Q: What is the target?

A: It is a barstar family protein from an unclassified Crossiella, and the sequence may cover just one domain.

Q: Here are the starting sequences.

The target: MTAVEHVVDGSELRTKRAVLQAFARALSFPDYFGANLDALYDCLTDLSWLPDGAHRLHWTHAEVLRRSDPAAFAGISEVLADAVAANPRLTVQVSA

The binder, a 93-residue minibinder: SLVEEVEEYVREELRELKRALVPYLIEKMREEAETPEEFAELLVKRTMELFSLFLIDVRRRMIEERGVDPEDIRRVIIKVLEELAEELKRLAQ

Predicted structure:
Amino acid sequence: MTAVEHVVDGSELRTKRAVLQAFARALSFPDYFGANLDALYDCLTDLSWLPDGAHRLHWTHAEVLRRSDPAAFAGISEVLADAVAANPRLTVQVSA
Amino acid sequence: SLVEEVEEYVREELRELKRALVPYLIEKMREEAETPEEFAELLVKRTMELFSLFLIDVRRRMIEERGVDPEDIRRVIIKVLEELAEELKRLAQ
């Protein structure tokens, strides 16, 4: 049972937009993706453009956003938790 | 002792997460809840759900990088989460 790994290196990502765009690149979000939380949720609960099976998102150095924009960090974290609960194909690991 | 060091580490990690996440959740749950009882329930539930995203990595680091016994880290995490839940219930009153 092997998940495809997708890594977002957060070490220089200090804004909501930068982190959302990094997620979009790591998970190959469709071109219509607007960098906002509703769009993030929709994409994370879809993932139909990715290979069948499980996908794991690993967001490293997430403390960078937490320190620079705590509200964005909280909002993104909430979307990640909700998407994982709604989409059995998705798992998420957030690390500092 | 090692267990005391682990407990302190977990508390510090949760303190930083609490500082970032709980004010956001309070604001959102106040808008969503219809009664004080519902507010308290949502706040505790949502906070626990969000914290679990981060505790996976904390547990992994303690076991893999610090050699902490898995049962010891499990007990510490449960203890700290129970304390957080009680704190949140008091805040919701």

Which site does the binder cover?

A: It lies across a helical stretch of the target that includes Phe73, Ser77, Glu78, Ala81 and Asp82, and a neighbouring strand running from Val92 to Ser95. All structures and binding effects here are computed, not measured. Each mutant is compared with the working design, the best one so far.

Q: Would L53N be a step backward for this binder?

A: Yes, predicted binding worsens sharply. Leu53, on the binder's second helix, nestles among the target's Ser77, Leu80, Ala81 and Val92. Asparagine only grazes Ala81. A polar amide is probably a poor substitute for leucine on this largely hydrophobic patch, so Leu53 stays.

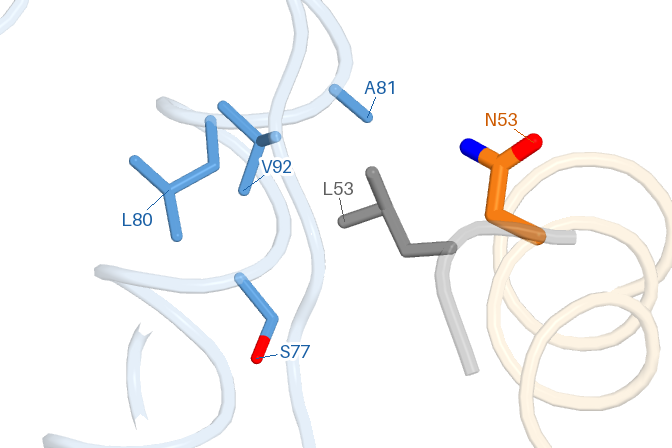
L53N beside the target's Ser77, Leu80, Ala81 and Val92, with the old side chain gray, the new one orange and target residues blue. Each close-up shows one of several predicted models, with close polar atoms joined by dashes; the discussion ignores those that don't recur across predictions.

Q: Describe the change in predicted affinity from L17K with R46I.

A: Predicted affinity falls steeply, and the mutant cannot be placed reliably on the target. Leu17, on the binder's first helix, rests against the target's Phe73, while Arg46, on the second, forms salt bridges with Glu78 and Asp82. The pair puts a charge at a hydrophobic contact and removes one from an acidic patch. Either could be responsible, and neither is kept.

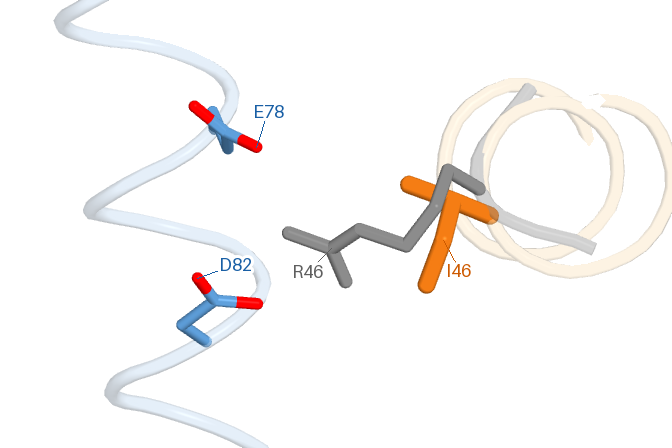
R46I, laid onto the earlier design's pose, with the target's Glu78 and Asp82.

Q: Up, down or flat: predicted binding after L21I and E49A?

A: Up. On the first helix, Leu21 touches the target's Phe73 and Ala74, and isoleucine keeps the Phe73 contact. On the second, Glu49 sits near the target's Asp82, negative against negative, whereas alanine just brushes Ala81. The binder's Leu53 also gains a backbone hydrogen bond to the target's Val94. Relief of charge repulsion is a plausible reason, though the two changes cannot be credited separately. Both enter the working design.

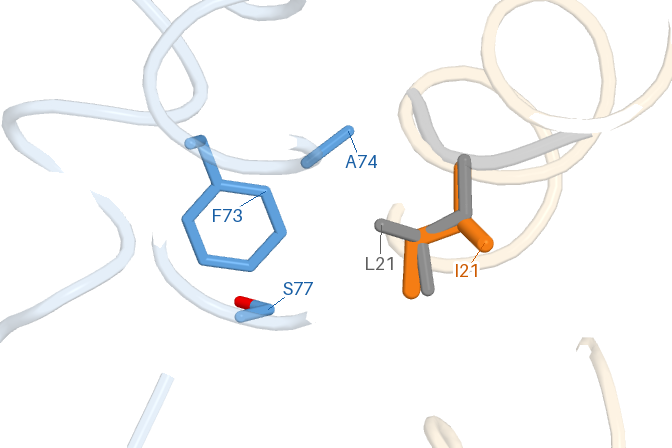
L21I with the target's Phe73, Ala74 and Ser77.

Q: Is R60L expected to set the binder back?

A: Yes, a long way. Arg60, on the second helix, only skims the target's Gln93, and leucine does the same. Elsewhere, the binder's Leu53 loses its Ser77 contact and its hydrogen bond to Val94, and Phe54 loses touch with the target's Ala96. The helix may sit differently, but the contacts at position 60 do not explain the drop. Arg60 stays.

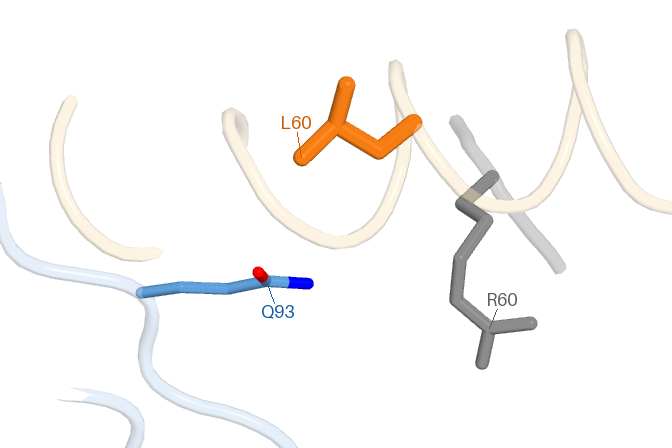
R60L with the target's Gln93.

Q: What does R46G do to predicted affinity?

A: It falls heavily, and no dependable bound arrangement emerges. Glycine has no side chain to replace the salt bridges from the binder's Arg46 to the target's Glu78 and Asp82, and it tends to destabilize helices too. Together with the earlier mutant containing R46I, this suggests that the position needs a positive charge. The change is dropped.

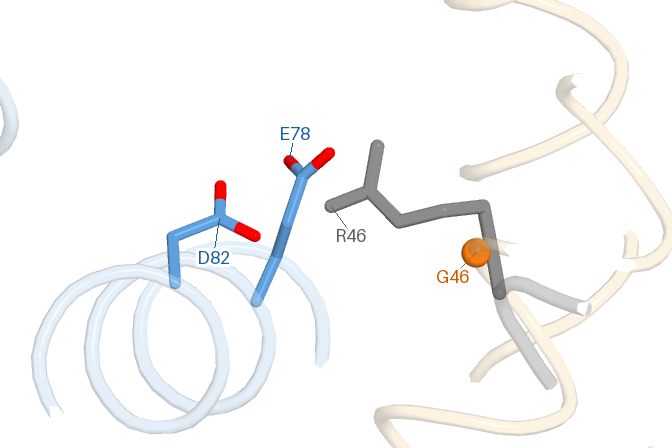
R46G with the target's Glu78 and Asp82.

Q: With K28E and I56V, is modelled binding up, down or flat?

A: Far down. Lys28, on the first helix, forms a salt bridge with the target's Glu78, and glutamate puts two negative charges side by side instead. On the second helix, Ile56 leans on the target's Gln93, a contact the shorter valine does not hold. The charge reversal looks the likelier cause, although this mutant cannot separate them. Neither is kept.

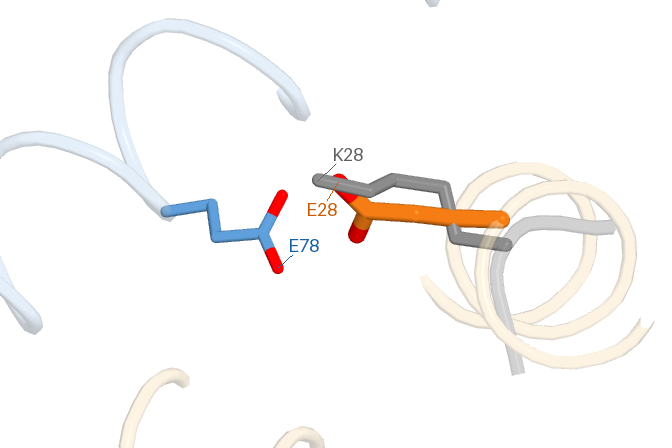
K28E with the target's Glu78.

Q: Would Y24M be a step backward?

A: Yes, a large one in the predictions. Tyr24, on the first helix, covers the target's Ala74, Gly75 and Glu78 and hydrogen-bonds to Glu78. Methionine still reaches Ala74 and Glu78, but loses Gly75 and the hydrogen bond. New contacts from the binder's Asp57 to the target's Gln93 do not compensate. Tyrosine probably suits this spot because its ring lies over small residues while its hydroxyl can meet the acid. It stays.

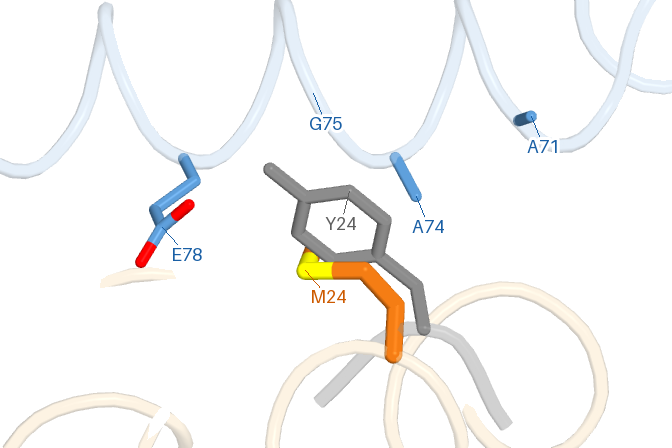
Y24M with the target's Ala71, Ala74, Gly75 and Glu78.

Q: How does predicted affinity respond to R46K?

A: It rises. Like arginine, lysine lies against the target's Glu78 and forms salt bridges with Glu78 and Asp82. The binder's Leu25 now reaches Glu78 too, although its Glu32 comes near that same acid and Leu53 slips off Ser77. The result fits a need for positive charge here, but the contacts do not show why lysine is preferred. Lys46 joins the working design.

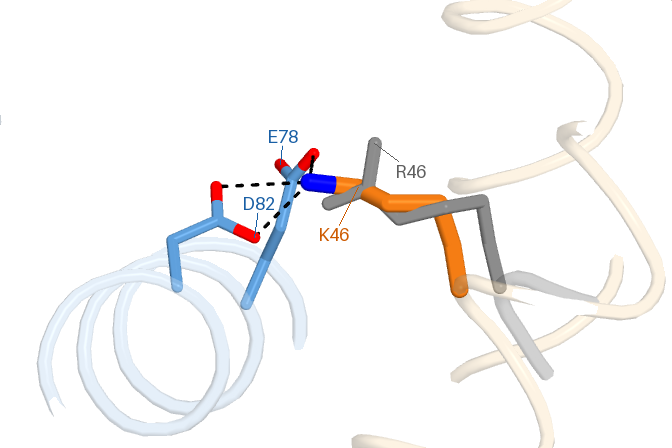
R46K with the target's Glu78 and Asp82.

Q: Up, down or flat for computed binding after D57L?

A: Down by a wide margin, with no trustworthy placement on the target. Asp57, on the second helix, sits against Ser95 of the target's strand and hydrogen-bonds to it. Leucine's side chain cannot make that bond, which may be what secures this end of the interface. Asp57 stays.

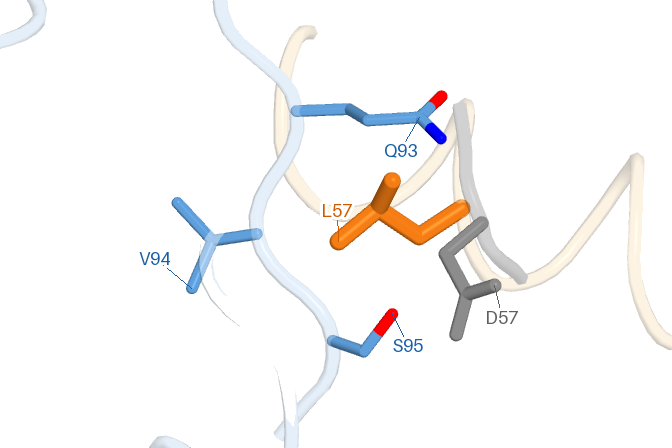
D57L, laid onto the earlier design's pose, with the target's Gln93, Val94 and Ser95.

Q: Would L50H with F54N cost the binder ground?

A: Yes, predicted binding is much worse, and the bound position becomes uncertain. Both residues are on the second helix. Leu50 contacts the target's Ser77, Glu78 and Ala81, and Phe54 fits against Phe73, Ser77, Val94 and Ala96. Making both more polar probably undermines the hydrophobic middle of the interface, though each one's share is unknown. Both changes are discarded.

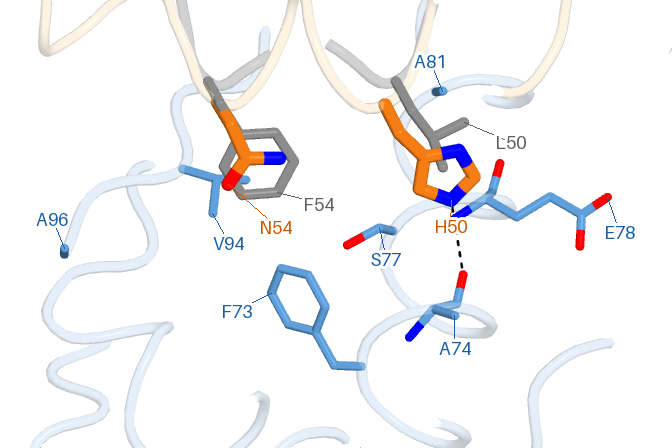
L50H and F54N with the target's Phe73, Ala74, Ser77, Glu78, Ala81, Val94 and Ala96.

Q: Describe the effect of L50I on predicted affinity.

A: It goes up. Isoleucine keeps leucine's contacts with the target's Ser77 and Glu78 and gives up Ala81. The binder's Glu32 also no longer sits close to Glu78. The side chain remains hydrophobic and the same size, so its different branching may allow a better fit with less repulsion nearby. Ile50 is carried forward.

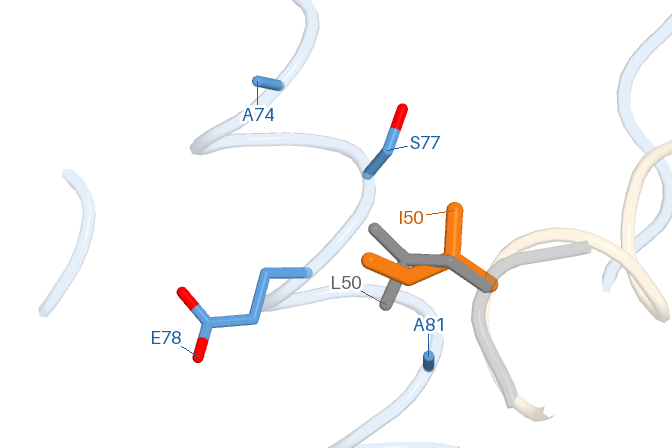
L50I with the target's Ala74, Ser77, Glu78 and Ala81.

Q: Is predicted binding up, down or flat after S1G?

A: Flat. Ser1 is in a loop at the very start of the binder. Neither serine nor glycine keeps in touch with the target, which probably explains the indifference. The working design is unchanged.

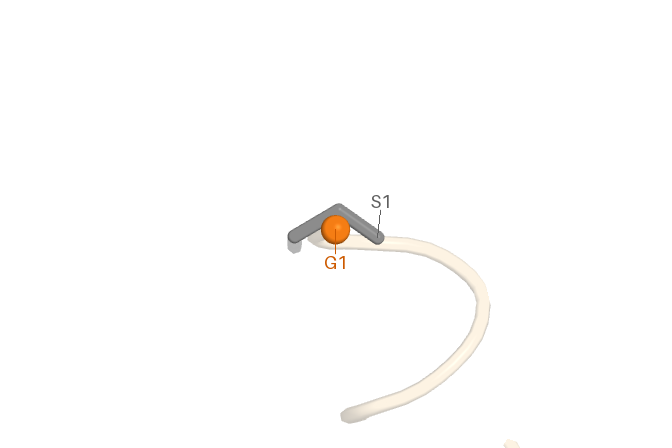
S1G, with no target residue close enough to be drawn.

Q: Would K18F with I56G be a step backward?

A: No, the predictions have it standing still. Position 18, on the first helix, makes no lasting target contact as lysine or phenylalanine. Glycine gives up the contact between Ile56 and the target's Gln93, so that contact seems dispensable, unless K18F offsets its loss. This points further toward K28E as the trouble in the mutant containing I56V. Neither change is adopted.

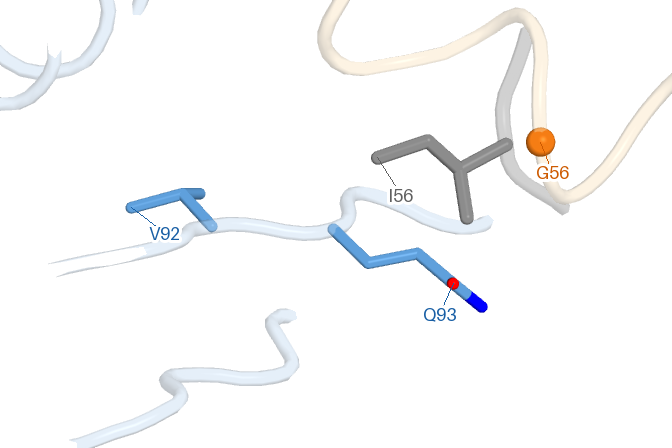
I56G with the target's Val92 and Gln93.

Q: What happens to predicted affinity with A40E?

A: It holds steady. Position 40 is on the second helix, but neither alanine nor glutamate engages the target. The added negative charge is presumably too far from the target's acids to matter. Ala40 stays.

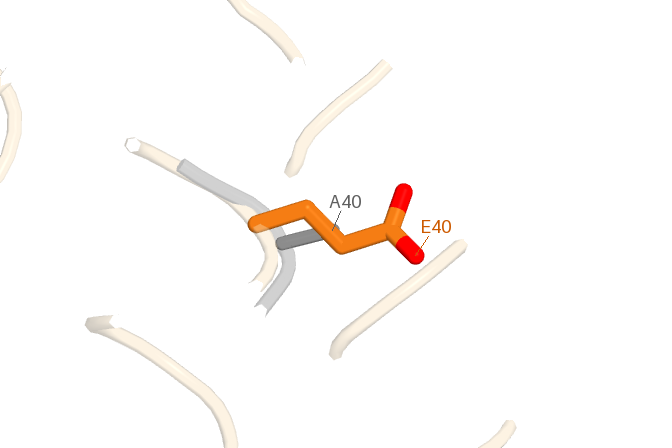
A40E, with no target residue near enough to show.

Q: Up, down or flat: expected binding after I50F and L53Q?

A: Sharply down, and the complex can no longer be modelled with confidence. The binder's Ile50 sits against the target's Ser77 and Glu78, where a phenyl ring may be too bulky. Leu53 contacts the target's Leu80, Ala81, Val92 and Val94, where glutamine brings a polar amide, as asparagine did earlier. That precedent makes L53Q suspect, but I50F is not tested alone. Neither is kept.

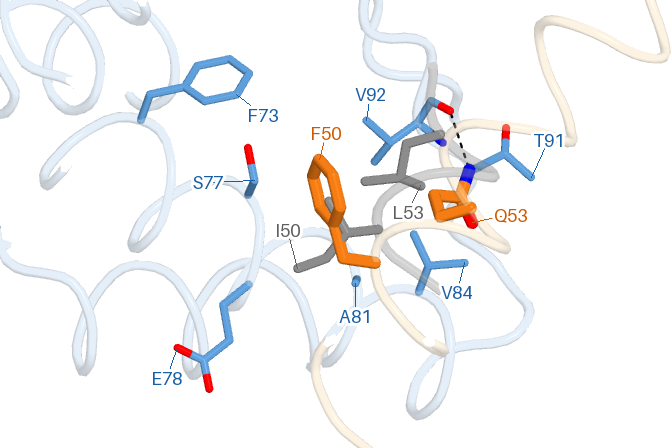
L53Q and I50F with the target's Phe73, Ser77, Glu78, Ala81, Val84, Thr91 and Val92.

Q: Would E34K move the binder backward?

A: No, predicted binding stays about level. Position 34 lies in a binder loop and has no stable contact with the target under either charge. Extra positive charge seems to offer little without an acidic partner in reach, and Glu34 stays.

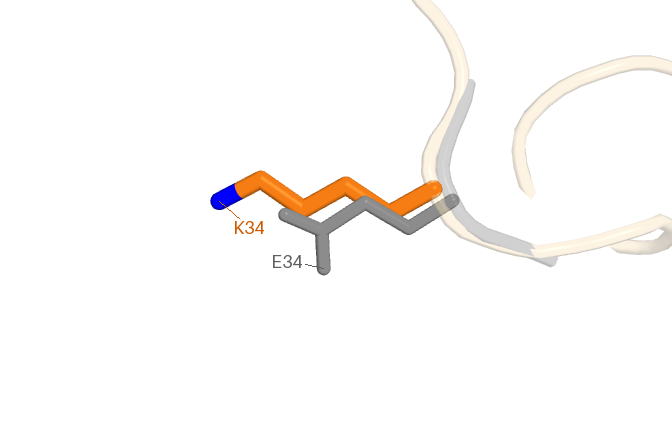
E34K, with no target residue close enough to appear.

Q: Which design comes out best overall?

A: The one carrying L21I, R46K, E49A and L50I. It is predicted to bind far better than the starting design, and its interface is modelled with confidence.

Its sequence: SLVEEVEEYVREELRELKRAIVPYLIEKMREEAETPEEFAELLVKKTMAIFSLFLIDVRRRMIEERGVDPEDIRRVIIKVLEELAEELKRLAQ

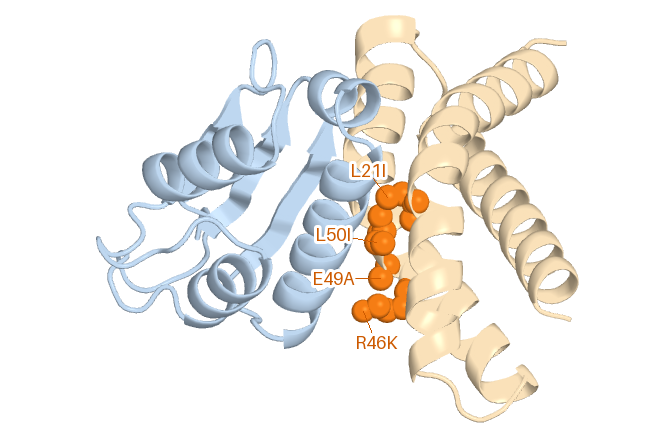
The whole final complex, with the target pale blue, the binder pale orange and side chains that differ from the start as orange spheres.

Q: What does this target want from a binder?

A: The predictions favor a hydrophobic centre with matched polar groups around it. On the binder's second helix, that means isoleucine at 50 against the target's Ser77 and Glu78, leucine at 53 against Leu80, Ala81, Val92 and Val94, and phenylalanine at 54 against Phe73, Ser77 and Val94. From the first helix, Leu17, Ala20 and Ile21 also cover the target's Phe73.

For the target's acids, they favor lysine at 46 between Glu78 and Asp82, with Lys28 and Tyr24 also meeting Glu78. Toward the target's strand, they favor Asp57 for its hydrogen bond to Ser95, and arginine over leucine at 60, for unclear reasons.

They disfavor polar side chains in the centre, loss of the charge at 46 and loss of the hydrogen bonds at 24 and 57. Acidic residues at 28 or 49 and a bulky ring at 50 also look best avoided, though that evidence comes from paired changes. The changes tried at 1, 18, 34 and 40, which do not engage the target, bring no predicted gain.